Researcher: The target is the TtsA-like glycoside hydrolase family 108 domain-containing protein from bacteria.

Target sequence: MISIDDFKLILTDTLQHEGKTSVDPADPGNWTGGKVGNGELRGTKKGISAARYPHLDVMALSDEQIEKLYFDDFWSGPRINHLDNFALARKVFDLYVNTGQAIRMLQRAINTVCCGQVAPRRAAPWRQTVARLTKGKPLRVDGIIGPITLEVLRACPYQAALRVALKGEAYNHYKRRNPLYIPGWLTRLAG

Starting minibinder: MEEEEKYDSDEEYYKKKFKKYKGKIKDLFKRIFSGEIIEEPNSEPYAIYFAFRKKYGLDIEDYLN

Modeller: Every structure and binding effect here is a computed prediction, with no measurement behind it.

Researcher: The first mutant combines P41N and F50M. The binder's loop residue P41 touches the target's F71, while F50, in helix 2, rests against the target's D72, D73 and G77. Does the pair favour binding or disfavour it?

Modeller: Disfavours it, by prediction, and no reliable pose emerges. Losing proline's rigidity or phenylalanine's flat face could be responsible. The starting design remains the parent, the best so far and the basis for further edits.

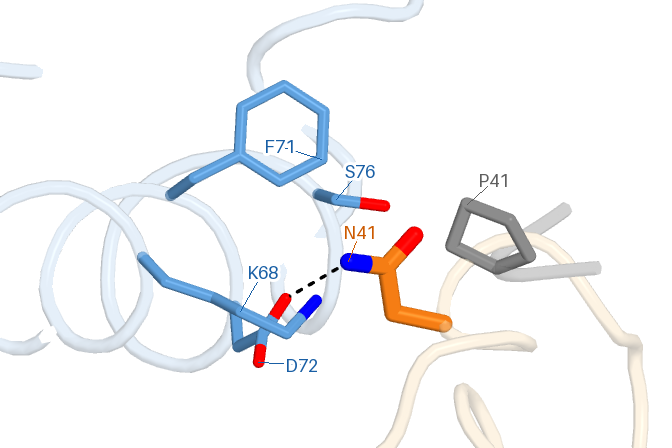
P41N near target K68, F71, D72 and S76, with the old side chain gray, the new one orange and target residues blue. Dashes in these pictures mark polar contacts in a single prediction; the discussion ignores those that don't recur across predictions.

Researcher: Next come D10L and E11R, in helix 1. D10 hydrogen-bonds to the target's backbone at G146, I148 and T149, and to the T149 side chain. E11 touches target I144 and makes a backbone hydrogen bond to D142. Both acids sit near D142's negative charge. Should this mutant bind worse than the parent?

Modeller: Yes, it is predicted to bind worse, with its placement uncertain. Leucine's side chain cannot accept hydrogen bonds, which may outweigh any relief of repulsion, though the edits aren't separated.

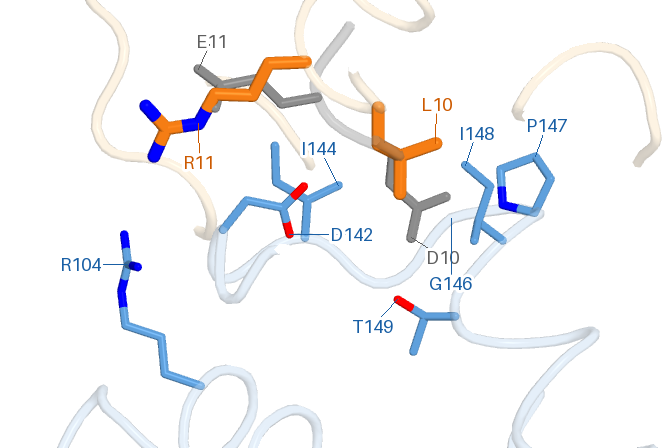
D10L and E11R, laid onto the parent's pose, near target D142, I144, G146, I148 and T149.

Researcher: What do E12D and L58K do to binding? E12, in helix 1, grazes the target's R140, and L58, in helix 3, has no lasting target contact.

Modeller: They strengthen predicted binding, and this mutant becomes the parent. Neither new residue holds a steady contact, but the binder's E5 gains a salt bridge with target R132. The benefit may be indirect, and I can't assign it to either edit.

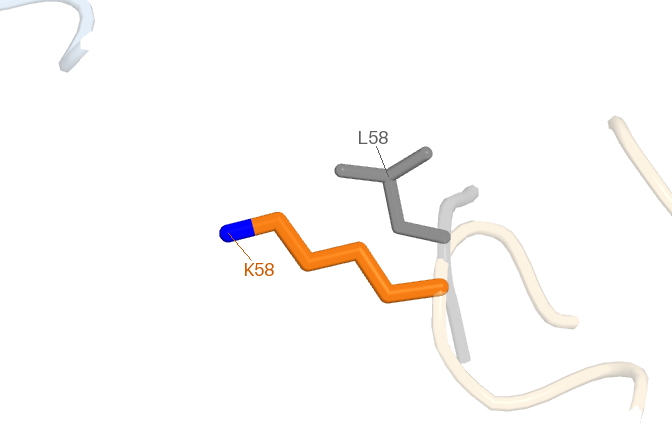
L58K, with no target residue close enough to be drawn.

Researcher: What is the expected affinity change for F50R alone, replacing the ring that lies against target D72, D73 and G77?

Modeller: A large predicted decrease, without a dependable pose. Arginine looks a natural partner for those aspartates, but a ring may cover the surface at glycine better than a flexible, charged chain does here.

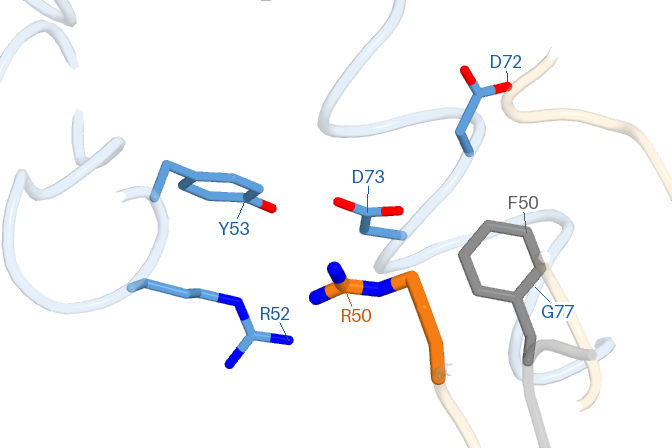
F50R near target D72, D73 and G77.

Researcher: Now Y7F, Y13K and I38T. The binder's Y13, in helix 1, leans on target P147. In the loops, Y7 brushes target K135 and I148, and I38 brushes K68. Is the target bound more firmly?

Modeller: No, far less firmly in the prediction, and the arrangement is unresolved. Aromatic rings pack well against proline, so losing Y13 is a plausible cause, but the other edits could contribute.

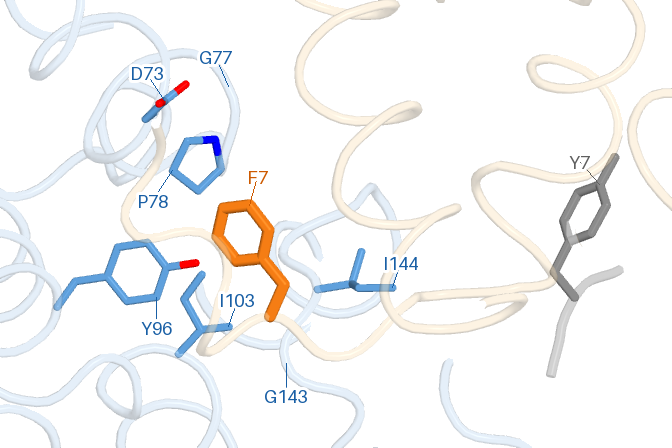
Y7F, laid onto the parent's pose, with target G77, P78, Y96 and I144 among the residues drawn.

Researcher: Does Y7E by itself compromise binding, given that the tyrosine only skims target K135 and I148?

Modeller: Yes, it is predicted to, and no trustworthy pose results. Such light contacts don't explain the loss, and the nearby lysine is apparently not enough to reward an acid.

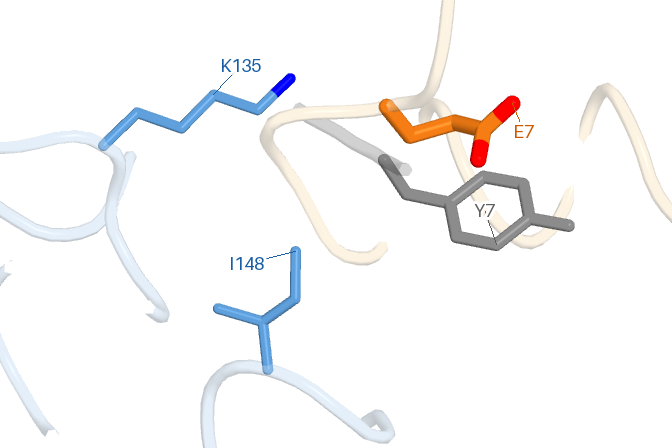
Y7E near target K135 and I148.

Researcher: Take D10N, F33I and F50H. D10 hydrogen-bonds to target G146, I148 and T149, F33 in helix 1 has no regular target contact, and F50 covers D72, D73 and G77. Do these favour binding or disfavour it?

Modeller: They strongly disfavour predicted binding, leaving the pose in doubt. Asparagine accepts backbone hydrogen bonds less well than aspartate, and histidine is smaller and more polar than phenylalanine. Either might matter, as might F33I.

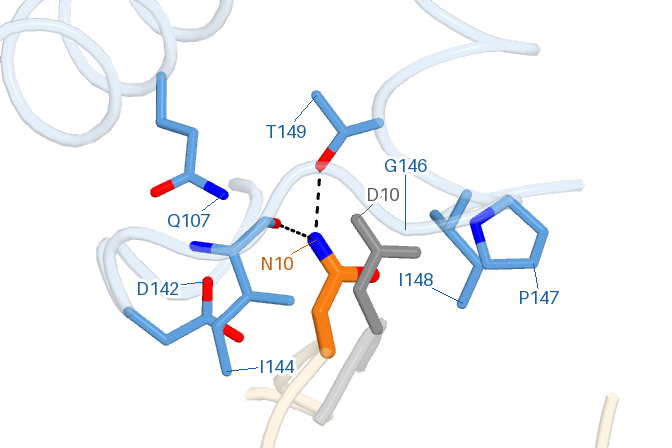
D10N near target D142, I144, G146, I148 and T149.

Researcher: Should E4Y with F50R bind worse than the parent? E4, in the binder's opening loop, just reaches target L133, P147 and I148, while F50 sits on D72, D73 and G77.

Modeller: Yes, far worse by prediction, with no clear placement. F50R alone also costs a great deal, so this says little about E4Y.

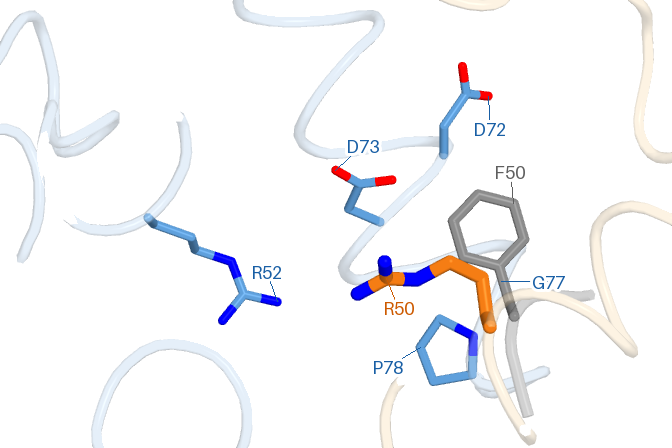
F50R, from the mutant also carrying E4Y, near target D72, D73 and G77.

Researcher: What does A51S do to binding? That alanine, in helix 2, touches the target's I144.

Modeller: It sharply weakens predicted binding, and the pose becomes uncertain. I infer that a hydroxyl is unwelcome against isoleucine, where it finds no hydrogen-bond partner. Serine also supports a helix less well.

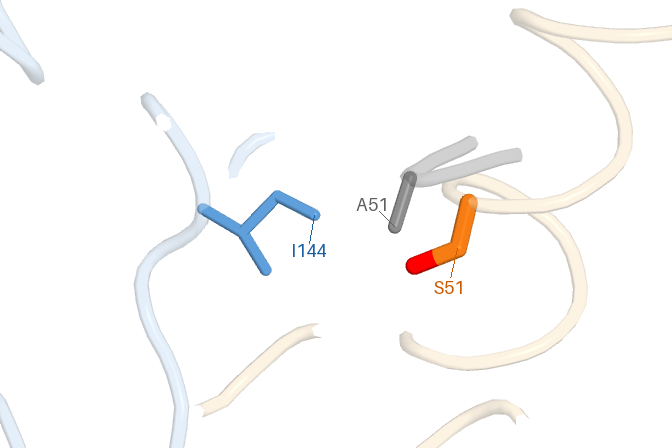
A51S beside target I144.

Researcher: What affinity change is expected for Y14I? This helix 1 tyrosine lies across the target's I144, G146 and P147.

Modeller: A predicted decrease, with no convincing pose. Isoleucine is hydrophobic, but its short, branched side chain probably cannot span that loop as the ring does.

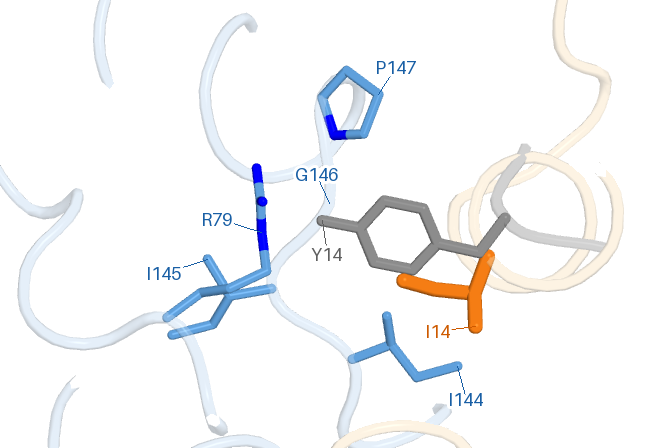
Y14I near target R79, I144, G146 and P147.

Researcher: Do E4Y, K16A and F33E together hold the target more firmly? E4 makes glancing contact with target L133, P147 and I148. K16 and F33, both in helix 1, have no stable contact with it.

Modeller: Yes, much more firmly in the prediction, so this is the new parent. Y4 settles against target P147 and E151, while A16 and E33 still make no steady contact. The binder's Y7 gains a backbone hydrogen bond to K135, and D12 a salt bridge with R140. Its E5 loses packing against R132, and D8 its salt bridge with K135. A ring against proline is an appealing explanation, but E4Y is never tested alone.

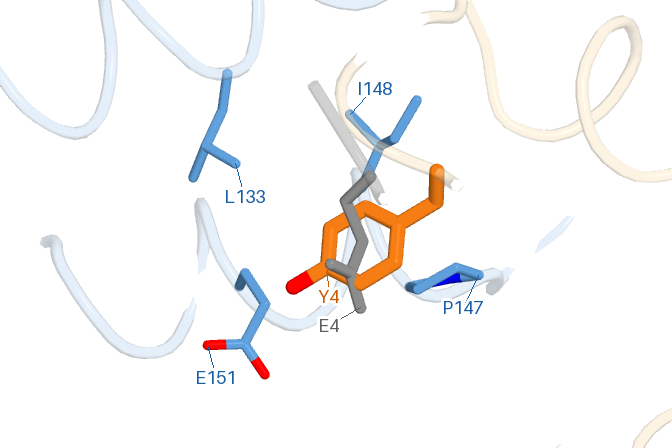
E4Y near target L133, P147, I148 and E151.

Researcher: Do S34F, N42D and F50R compromise binding? S34, in helix 1, makes no lasting target contact. Loop residue N42 touches target M1 and hydrogen-bonds to S76 and N81, and F50 now rests on D72 and G77.

Modeller: Yes, predicted binding suffers badly. F34 finds no steady partner, and D42 hydrogen-bonds to target H82 and, through backbone, to S76. R50 bonds to the D73 backbone but comes near the target's R52, a possible source of repulsion. Elsewhere, the binder's I37 and K54 gain contacts with L69 and G100, while Y14 leaves P147. No single edit can be blamed.

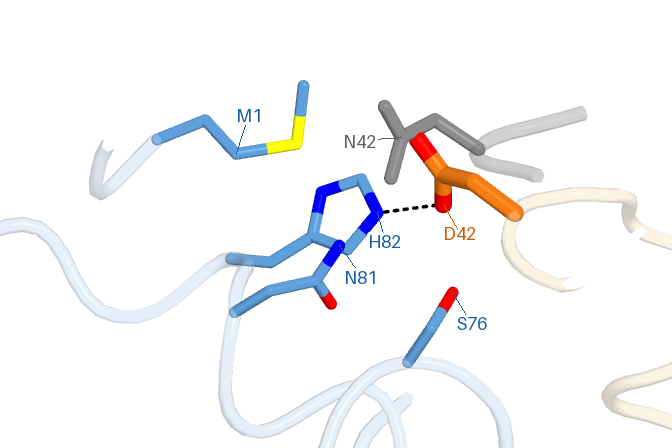
N42D near target M1, S76, N81 and H82.

Researcher: Next are I25V, A47E and F50R. I25, in helix 1, has no steady target contact. In helix 2, A47 touches target R79, and F50 touches D72 and G77. Is binding favoured or disfavoured?

Modeller: Heavily disfavoured, by prediction, although E47 forms a salt bridge with R79 and R50 with D72. V25 remains without a partner. The binder's K55 reaches target D142 and I144 but approaches the like-charged R104. Its loop at I37, P41 and N42 loses contacts with K68, S76 and M1. The new charge pairs may not repay the cost of shedding water.

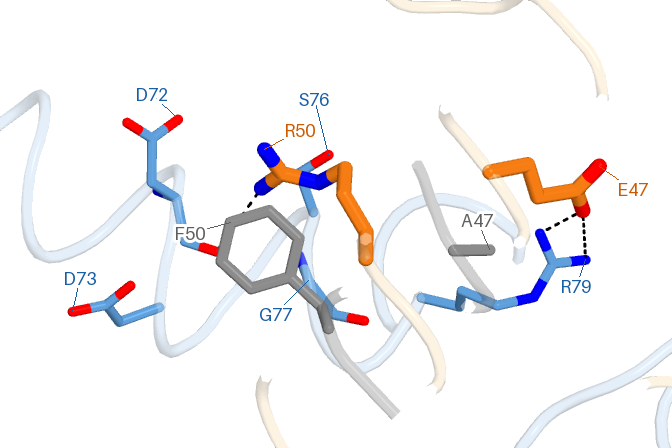
F50R and A47E near target D72, D73, S76, G77 and R79.

Researcher: Should F50R with A51V bind worse than the parent? F50 meets target D72 and G77, and A51 meets I144.

Modeller: No, about the same in the prediction, and the parent stays. R50 hydrogen-bonds to target S76 and the D72 backbone, and V51 keeps the I144 contact. The binder's Y4, Y14 and K54 gain contacts with I148, R79 and D73, respectively. The same loop contacts disappear as in the previous mutant, so they alone can't explain that decline. Valine's larger nonpolar surface may compensate for arginine, though A51V isn't tested alone.

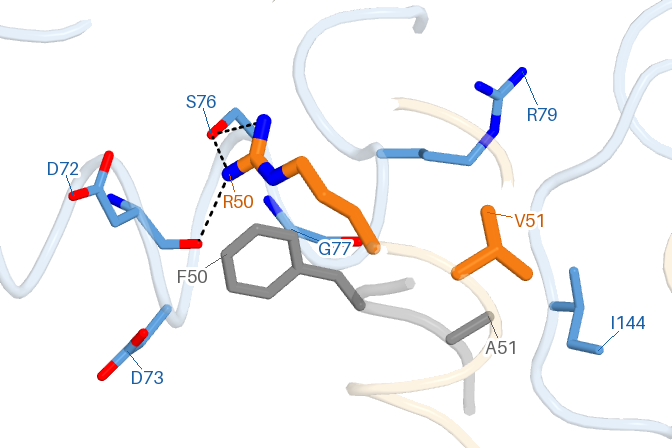
F50R and A51V near target D72, S76, G77 and I144.

Researcher: What does Y63L do to binding? That helix 3 tyrosine has no persistent target contact.

Modeller: It strengthens predicted binding, making this mutant the parent. L63 has no steady contact either, while the binder's Y14 loses its contact with target P147, and N42 its hydrogen bond to S76. The contacts don't account for the gain, which might arise within the binder's own fold.

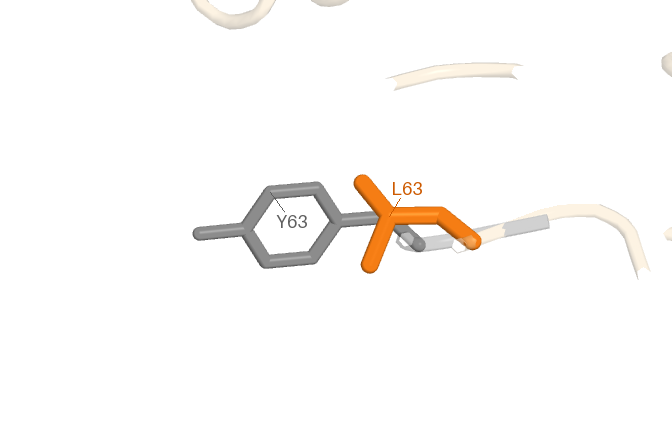
Y63L, with no target residue near enough to be shown.

Researcher: What is the expected affinity change for A47E alone, where alanine sits against the target's R79?

Modeller: A predicted decrease, so the parent is kept. E47 makes the salt bridge with R79, but the binder's P41 loses its backbone hydrogen bond to target S76. That bond also disappears in the earlier A47E mutant, so glutamate may fit this spot less comfortably than alanine.

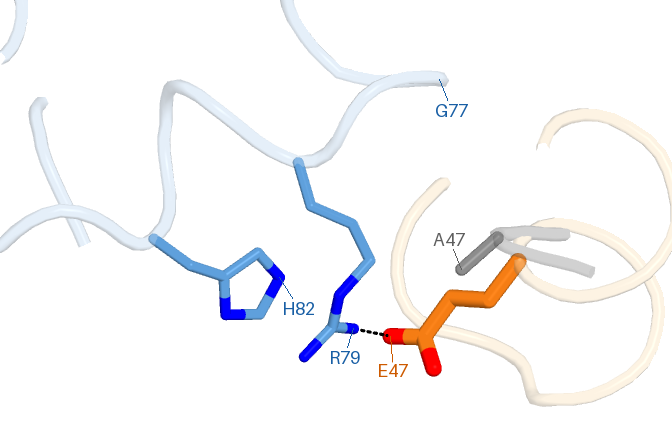
A47E near target G77, R79 and H82.

Researcher: Which design is best overall?

Modeller: The one carrying E4Y, E12D, K16A, F33E, L58K and Y63L. It is predicted to bind far better than the start, with a confidently modelled interface.

Its sequence: MEEYEKYDSDEDYYKAKFKKYKGKIKDLFKRIESGEIIEEPNSEPYAIYFAFRKKYGKDIEDLLN

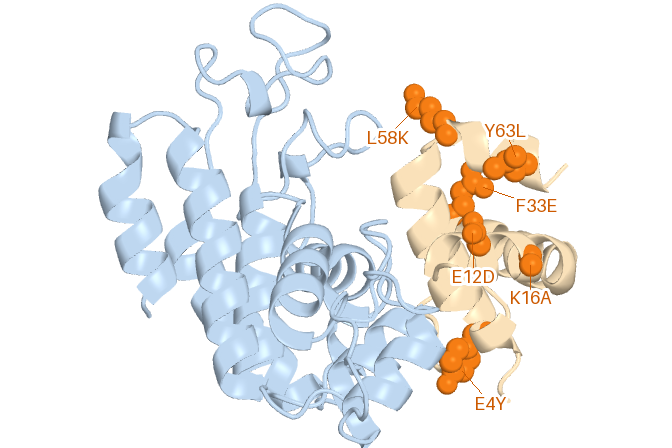
The final complex, with the target pale blue, the binder pale orange and side chains that differ from the start as orange spheres.

Researcher: What does this target want from a binder?

Modeller: The predictions favour close coverage of the target's I144 to T149 stretch. That means a hydrogen-bond acceptor like D10, a ring at binder position 14 over I144 and G146, and a small nonpolar residue at 51 against I144. Tyrosines at 4 and 13 meet P147, and acids at 5 and 12 pair with R132 and R140. The evidence for positions 4, 10, 12 and 13 comes from combined edits, and position 5 is never varied.

Across the target's D72 to R79 region, they favour phenylalanine at binder position 50 and alanine at 47. The untested Y46 and R53 add a hydrogen bond to D72 and a salt bridge with D73. Positions without target contacts, such as 63, also deserve attention.

They argue against serine at 51, isoleucine at 14, and glutamate at 7 or 47. Arginine at 50 breaks even only in the mutant with V51. An opposite charge nearby is not enough reason to replace a side chain that already packs against this target.